The target is an FMN-binding protein from Lachnospiraceae.

Target sequence: MYQDGEYTAIAVCEPDEDEDFTAYQLSVTVTIENDKIVALSNITGDGDSQNVSYIRRASEGTSKIKGVSAQILETGTLENIDTVSRATCSSKAILEACRNALDAAKVTQ

Starting nanobody, numbered sequentially rather than by an antibody scheme: QVQLQESGGGLVQAGGSLRLSCAVSGISVSLLTLYWYRQAPGKQRELVAIITISGITVYADSAKGRFTISRDNTKNTVYLQMDNLKPEDTAVYYCNARDEEDSYWGQGTQVTVSS

In silico complex, binder last:
Amino acid sequence: MYQDGEYTAIAVCEPDEDEDFTAYQLSVTVTIENDKIVALSNITGDGDSQNVSYIRRASEGTSKIKGVSAQILETGTLENIDTVSRATCSSKAILEACRNALDAAKVTQ
Amino acid sequence: QVQLQESGGGLVQAGGSLRLSCAVSGISVSLLTLYWYRQAPGKQRELVAIITISGITVYADSAKGRFTISRDNTKNTVYLQMDNLKPEDTAVYYCNARDEEDSYWGQGTQVTVSS
């Protein structure tokens, strides 16, 4: 159960063993209403042009691949989200930032 | 069973420093991504800092340049060093840890910064 609001959270996009890039910070603003994510905004990284391209591919997808943002907004949850090929790390980082935002929003007694 | 216990909070004058500790039991901190969150009265809880399993650290804008997250694997403890504290840093600070399966939370420690 989540408190309604806008939450800005960060995550780290780290390369796996087979990847050749420098880790970077990613930020997302998540809007939560009635226990669902209803908007994602300000999905930004470190300003490097290659990372901007990977983040855009991950969030928006391609003509043939549904992006992470659309998948999340379909159900308003982080369940059953597929990473976007050729932007897998950025896909995972967006999901992790969203999870960190949900953890900030969790209602405790 | 995994448990997290924060300590080190208290009352401090603006401009001062404080170091929070989060003692972890039941699992090695080297296997966890560790987080600090905070919640000020009447405000939403916010993420402040992350240290990844590989040791990479990142910070929310409100904390950059003033806060440092670190860990000591021999003491199985995570720290948040807070310098140049401001009244707006007044909050309950929570330690949070995640492994591949679960998320664990501490009870929180109160930090109060007086002007």
């Amino acid at each position: 159960m989540y408190q309604d609001g806008e939450y800005t959270a960060i995550a780290v996009c780290e390369p796996d063993e087979d990847e050749d890039f420098t880790a970077y910070q990613l930020s997302v603003t998540v809007t939560i209403e009635n226990d669902k994510i209803v908007a994602l905004s300000n999905i930004t990284g470190d300003g490097d042009s290659q990372n901007v391209s990977y983040i855009r591919r991950a969030s928006e997808g391609t003509s043939k691949i549904k992006g992470v943002s659309a998948q999340i907004l379909e159900t308003g949850t982080l369940e059953n989200i597929d990473t976007v090929s050729r932007a897998t790390c950025s896909s995972k980082a967006i999901l992790e930032a969203c999870r960190n935002a949900l953890d900030a929003a969790k209602v405790t007694q | 069973q995994v448990q997290l216990q924060e300590s080190g909070g208290g009352l401090v004058q603006a401009g001062g420093s404080l170091r929070l500790s989060c003692a972890v039991s039941g699992i090695s901190v080297s296997l966890l991504t560790l987080y600090w969150y905070r919640q000020a009265p009447g405000k939403q809880r916010e993420l402040v800092a992350i240290i990844t399993i590989s040791g990479i650290t990142v910070y929310a804008d409100s904390a950059k340049g003033r806060f440092t997250i670190s860990r000591d694997n021999t003491k199985n403890t995570v720290y948040l060093q807070m310098d140049n504290l401001k009244p707006e840093d007044t909050a309950v600070y929570y330690c949070n840890a995640r492994d591949e399966e679960d998320s664990y939370w501490g009870q929180g420690t109160q930090v109060t910064v007086s002007s």

All structures and binding outcomes described here are computed, not measured.

## Round 1: V58M and S103N

The binder's V58, in CDR2, rests against the target's strand residues I10, V12 and Q25, while its S103, in CDR3, only grazes the target's D103. With V58M and S103N together, the nanobody is predicted to bind more weakly, so the starting design remains the running best.

M58 reaches the target's Y24 but leaves I10, and the binder's I56 loses contact with V12. N103 gains a hydrogen bond to D103. The longer methionine may disturb the fit of CDR2, although the two edits cannot be judged separately.

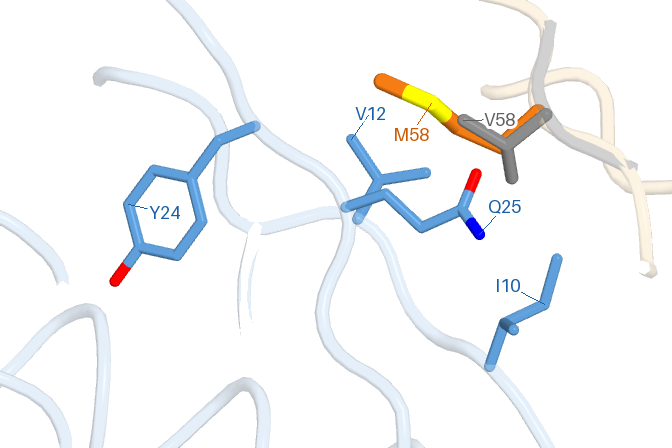
V58M beside the target's I10, V12, Y24 and Q25, with the old side chain gray, the new one orange and target residues blue. Throughout, dashed lines are the polar contacts of just the one model drawn; the text counts only contacts that most of the models share.

## Round 2: S54Y

In CDR2, S54 forms a hydrogen bond with E14 in a target loop. The S54Y variant scores below the running best and is set aside.

Tyrosine lies against E14 without making that bond. Both side chains carry a hydroxyl, but probably only serine holds it at the right distance for the carboxylate.

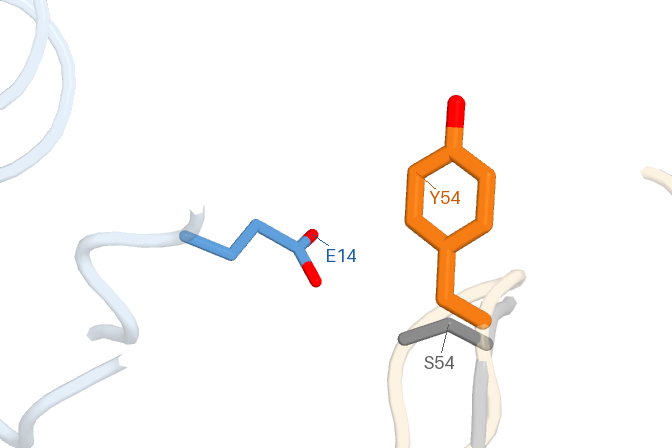
S54Y next to the target's E14.

## Round 3: R98S

The binder's R98, in CDR3, faces a target helix. It forms a salt bridge with D103, donates a hydrogen bond to N100 and lies along R99 despite their shared positive charge. After R98S, predicted binding is far weaker, and the edit is dropped.

The variant cannot be placed reliably on the target. Serine has neither the reach nor the charge of arginine, which suggests that R98 helps anchor the complex.

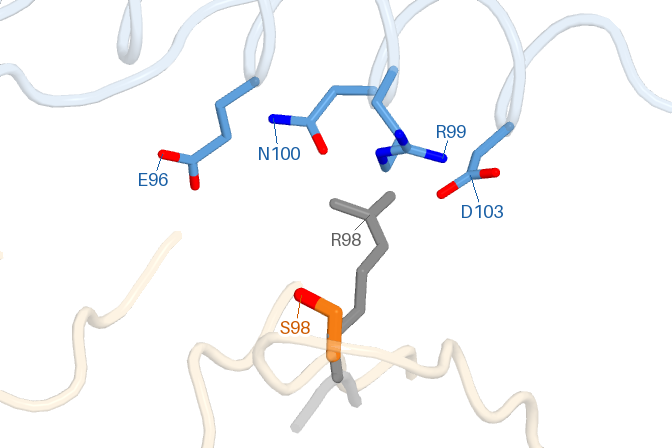
R98S with the target's E96, R99, N100 and D103.

## Round 4: S103D

S103D puts a carboxylate where the binder's serine lightly touches the target's D103. The result is far inferior by the score, so serine stays.

Two aspartates now sit close together, and the binder's framework residue Y37 loses its contact with the target's D103. Repulsion between the negative charges is the likely cause.

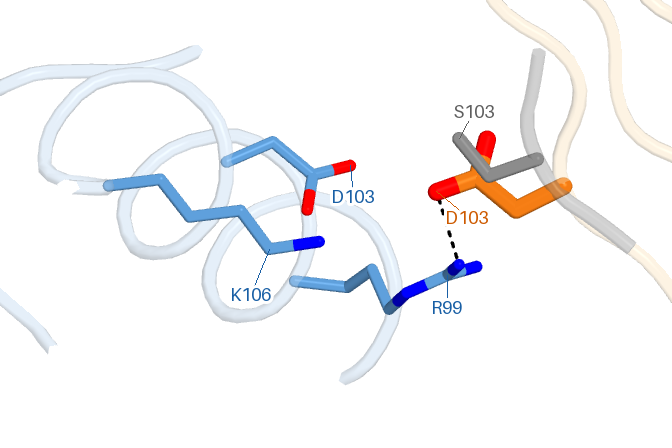
S103D near the target's R99, D103 and K106.

## Round 5: I50V

The CDR2 residue I50 makes a hydrophobic contact with the target's I10, and I50V shortens it by one carbon. This design scores far below the running best and is discarded.

Valine hardly reaches I10. The binder's Y35 and S103 gain hydrogen bonds to the target's N100 and D103, respectively, but its Y37 leaves D103 and its R45 loses bonds to the backbone of D103 and A104. A snug fit at position 50 seems to help hold the framework against the target helix.

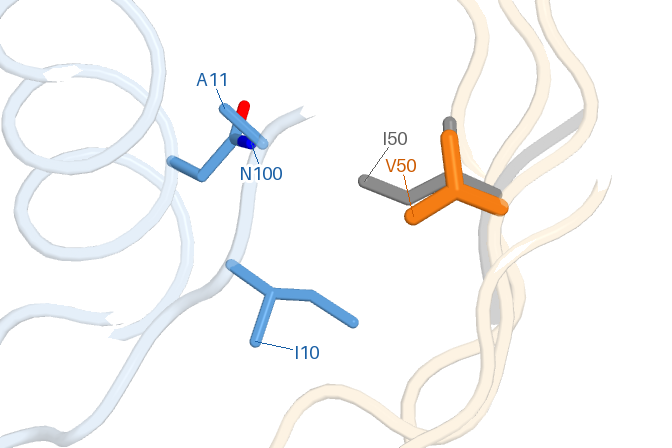
I50V with the target's I10, A11 and N100.

## Round 6: V58F

V58F places an aromatic ring where the binder's valine meets the target's I10, V12 and Q25. The variant is predicted to bind far more weakly and is not kept.

No dependable arrangement of the complex emerges. Phenylalanine is hydrophobic like valine, but its rigid ring is probably too large for the space over these strands.

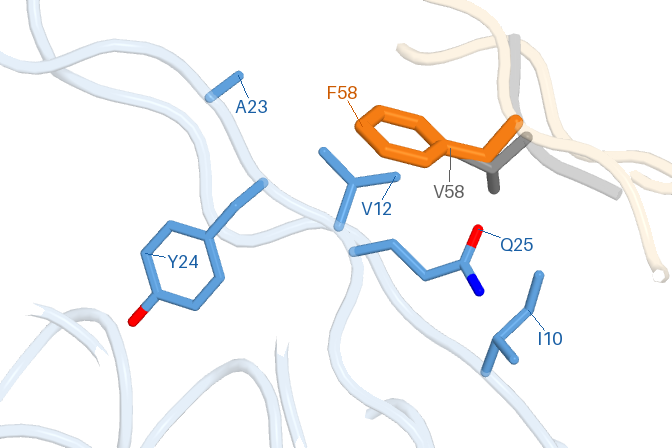
V58F among the target's I10, V12, A23, Y24 and Q25.

## Round 7: R98L

R98L offers a hydrophobic side chain in place of the arginine that contacts the target's R99, N100 and D103. It scores far below the running best, which is unchanged.

The binding position becomes uncertain. Leucine might imitate arginine's aliphatic stem, but it can form neither the hydrogen bond nor the salt bridge, so nonpolar contact alone appears insufficient.

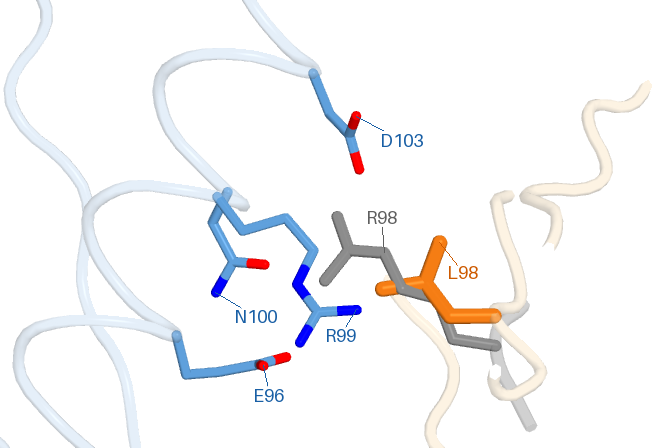
R98L, laid onto the earlier design's pose, with the target's E96, R99, N100 and D103.

## Round 8: R98E

R98E reverses the charge of the binder residue that pairs with the target's D103 and lies beside its R99. By the score, the variant is far inferior, and arginine is retained.

There is again no trustworthy model of the complex. Glutamate could in principle pair with R99, but it would also face the target's acidic E96 and D103, which probably outweigh that attraction.

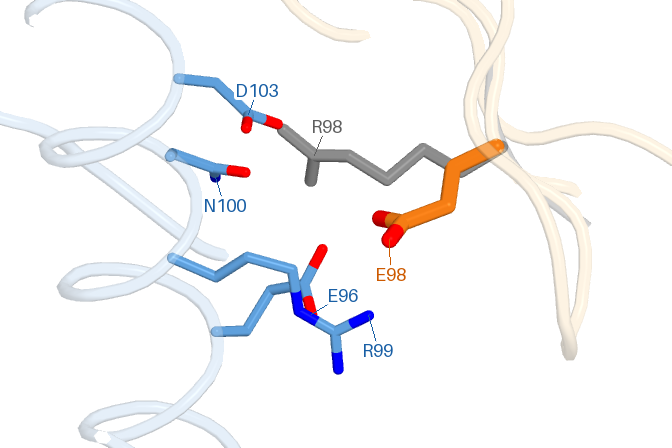
R98E, superimposed on the earlier design's pose, with the target's E96, R99, N100 and D103.

## Round 9: S103H

The binder's S103, in marginal contact with the target's D103, becomes histidine. S103H scores about level with the running best and does not replace it.

H103 forms a hydrogen bond to D103. Such a bond may bring little net gain, because both partners must give up bonds to water to make it.

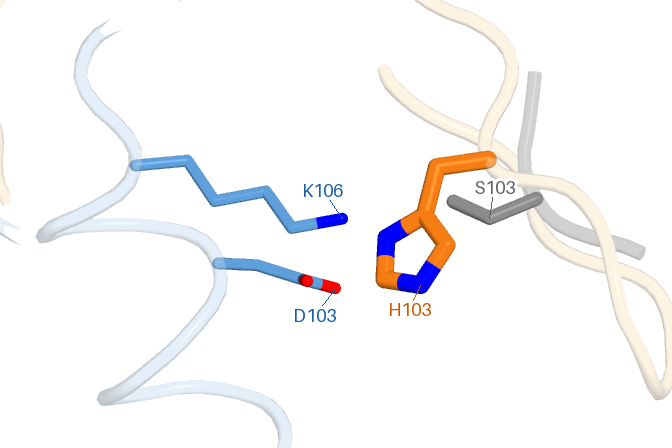
S103H beside the target's D103 and K106.

## Round 10: R98N

R98N substitutes a neutral amide for the arginine that bonds to the target's N100 and D103. The design is predicted to bind far more weakly, and the running best stands.

Its placement on the target is unresolved. Asparagine can donate hydrogen bonds, but it is short and uncharged. Together with serine, leucine and glutamate, it points to a need for length and positive charge.

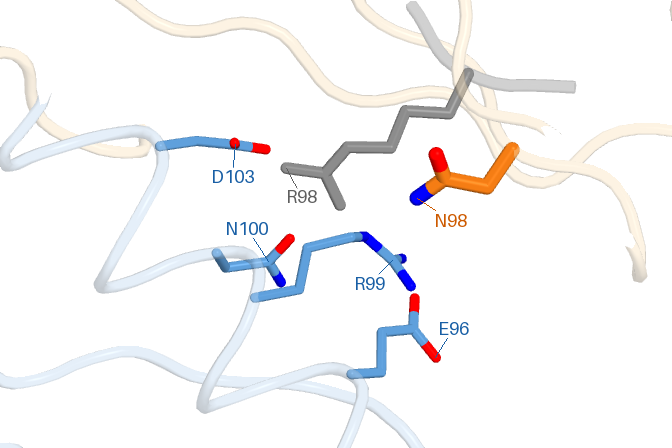
R98N with the target's E96, R99, N100 and D103.

## Round 11: S103T

S103T adds a methyl group to the binder serine that brushes the target's D103. The variant scores above the starting design and becomes the running best.

Threonine touches D103 just as lightly, so its contacts do not explain the gain. Its branched side chain may steady the end of CDR3.

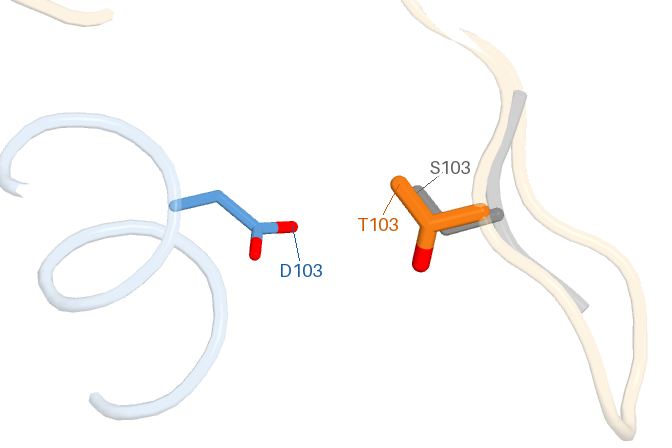
S103T next to the target's D103.

## Round 12: T52S

In CDR2, T52 sits against the target's V12 and E14. Removing its methyl group by T52S gives a design far inferior by the score, so threonine stays.

Serine loses V12 and keeps only slight contact with E14. Across the interface, the binder's R98 loses a salt bridge that it makes to the target's E96 in the running best. The methyl group probably fills space beside V12 and helps seat the whole nanobody.

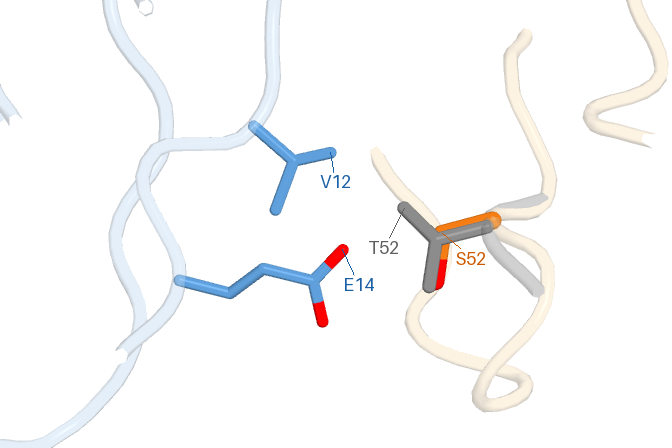
T52S with the target's V12 and E14.

## Round 13: Y59A

The CDR2 residue Y59 forms a hydrogen bond to the target's Q25 through its backbone. With Y59A, predicted binding is essentially unchanged, and the running best keeps its tyrosine.

Alanine makes the same backbone bond, which suggests that the aromatic ring contributes little to this interface.

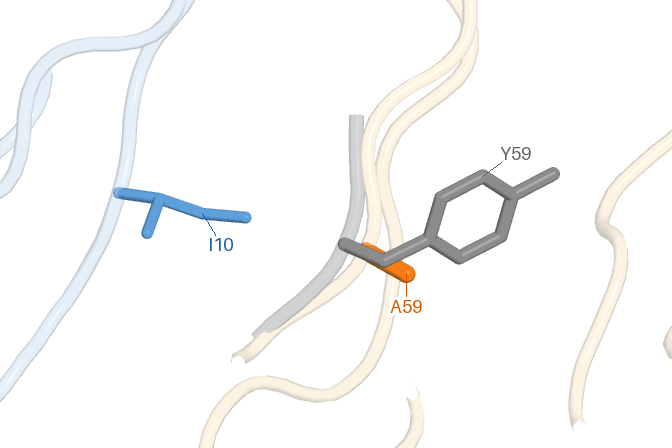
Y59A near the target's I10.

## Round 14: R98K and E101K

In the running best, R98 forms salt bridges with the target's E96 and D103, bonds to N100 and lies close to R99. The binder's E101, also in CDR3, has no persistent target contact. Combining R98K with E101K yields a design predicted to bind more tightly, and both edits join S103T in the new running best.

K98 gives up E96 but keeps the N100 hydrogen bond and the D103 salt bridge, lying against both R99 and D103. K101 only skims R99. The binder's T103 and the backbone of its D99 gain hydrogen bonds to the target's R99. Lysine preserves reach and charge at position 98, and its smaller tip may let CDR3 settle around R99, but either edit could be responsible for the gain.

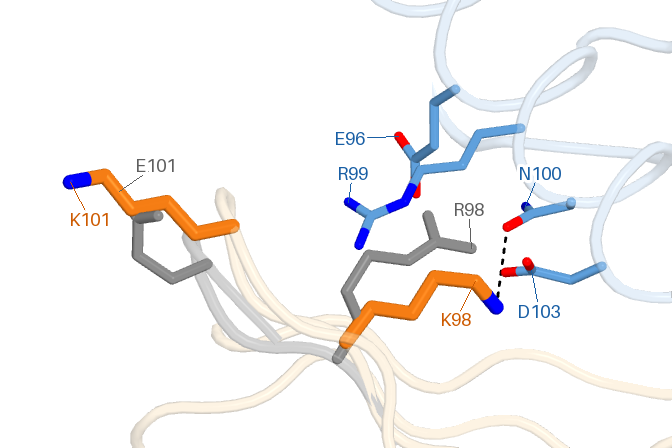
R98K and E101K with the target's E96, R99, N100 and D103.

## Round 15: V58I and Y59D

V58I enlarges the binder side chain that touches the target's I10, V12 and Q25, while Y59D changes the neighbor whose backbone bonds to Q25. The pair scores below the running best, and neither is carried forward.

I58 keeps all three contacts, but D59 loses the backbone bond and only grazes I10. Extra bulk at 58 or the new charge at 59 may shift this stretch of CDR2, and the pair does not reveal which.

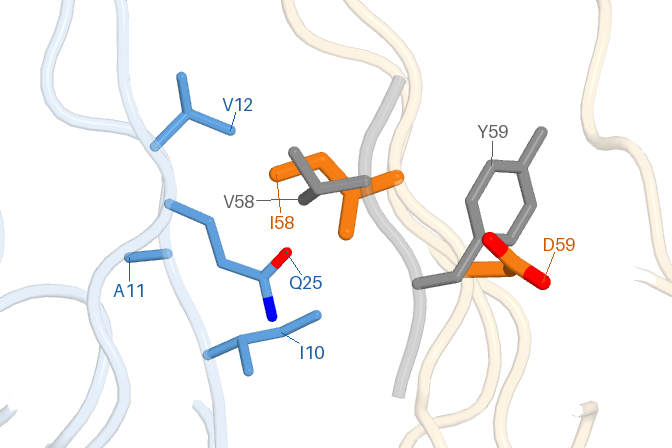
V58I and Y59D with the target's I10, A11, V12 and Q25.

## Round 16: I50W

I50W puts the largest side chain where the binder's isoleucine meets the target's I10. Predicted binding is far weaker, and the edit is left behind.

The complex no longer adopts a well-defined arrangement, probably because the indole ring does not fit. Since valine also fares poorly, this site seems to demand a close match in size.

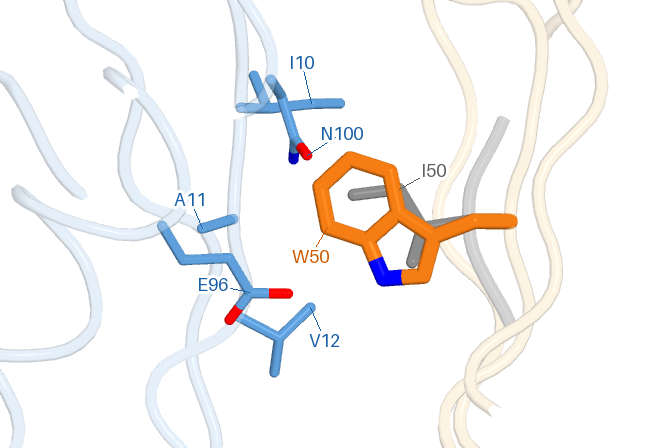
I50W among the target's I10, A11, V12, E96 and N100.

## Round 17: V58A

V58A trims the binder's valine, which contacts the target's I10, V12 and Q25, to a methyl group. Superior by the score, this variant becomes the running best.

A58 touches only Q25, while the binder's I50 gains contact with the target's A11. Less bulk may let CDR2 lie closer to the strands, an interpretation consistent with the lower scores of all the designs bearing a larger residue at 58.

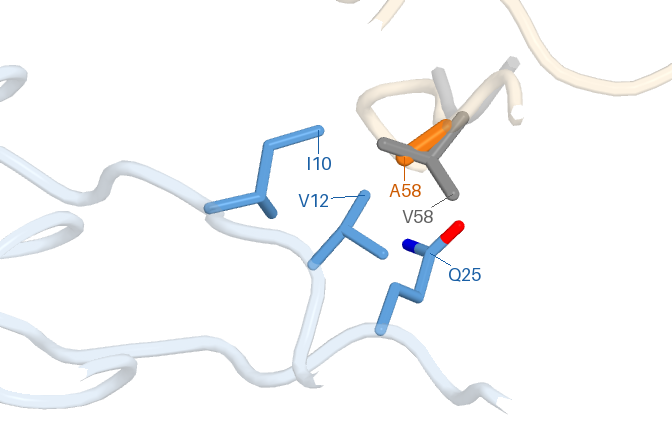
V58A with the target's I10, V12 and Q25.

## Round 18: Y59T

Y59T places a small, branched residue at the binder position whose backbone bonds to the target's Q25. It scores about the same as the running best and is not adopted.

The backbone bond persists. The binder's I56 gains contact with the target's A23, while its Y35 loses a hydrogen bond to N100. As with alanine, the side chain at 59 seems to matter little while the backbone stays in place.

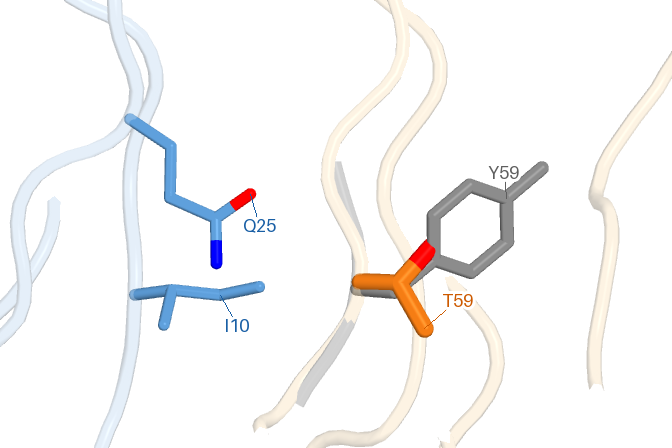
Y59T beside the target's I10 and Q25.

## What the target wants from a binder

The best design overall comes from round 17 and carries V58A, R98K, E101K and S103T. It scores far above the starting nanobody, and its interface is predicted with confidence.

Its sequence is: QVQLQESGGGLVQAGGSLRLSCAVSGISVSLLTLYWYRQAPGKQRELVAIITISGITAYADSAKGRFTISRDNTKNTVYLQMDNLKPEDTAVYYCNAKDEKDTYWGQGTQVTVSS

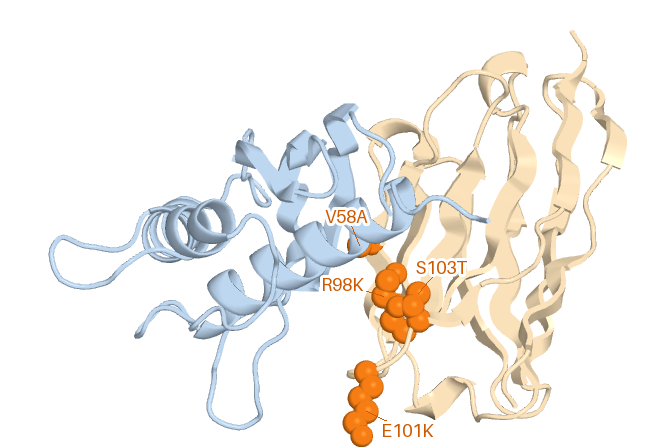
The whole final complex, with the target pale blue, the binder pale orange and the side chains that differ from the start as orange spheres.

At the target helix, the predictions favor a long, positively charged side chain at binder position 98 that reaches the target's N100 and D103. Arginine serves, and lysine accompanied by K101 scores higher, whereas short, nonpolar or acidic replacements score far lower. Threonine is favored at binder position 103, where it bonds to the target's R99 in the best design. A negative charge there, facing the target's D103, is best avoided.

Along the target's strands and adjoining loop, the predictions favor closely matched sizes in CDR2: isoleucine at 50 against I10 and A11, threonine at 52 against V12 and E14, and serine at 54 to bond with E14. Trimming 50 or 52 is disfavored, as is aromatic bulk at 50, 54 or 58. Position 58 does best with alanine. Position 59 accepts tyrosine, alanine or threonine, each of which keeps the backbone bond to the target's Q25.

The binder's Y35, Y37, Q44, R45, L47, I56 and W105 complete the modelled interface but were never varied, so their preferences remain unknown. Around them, the predictions favor a close fit to the strands and complementary charge at the helix over simply adding bulk or hydrogen bonds.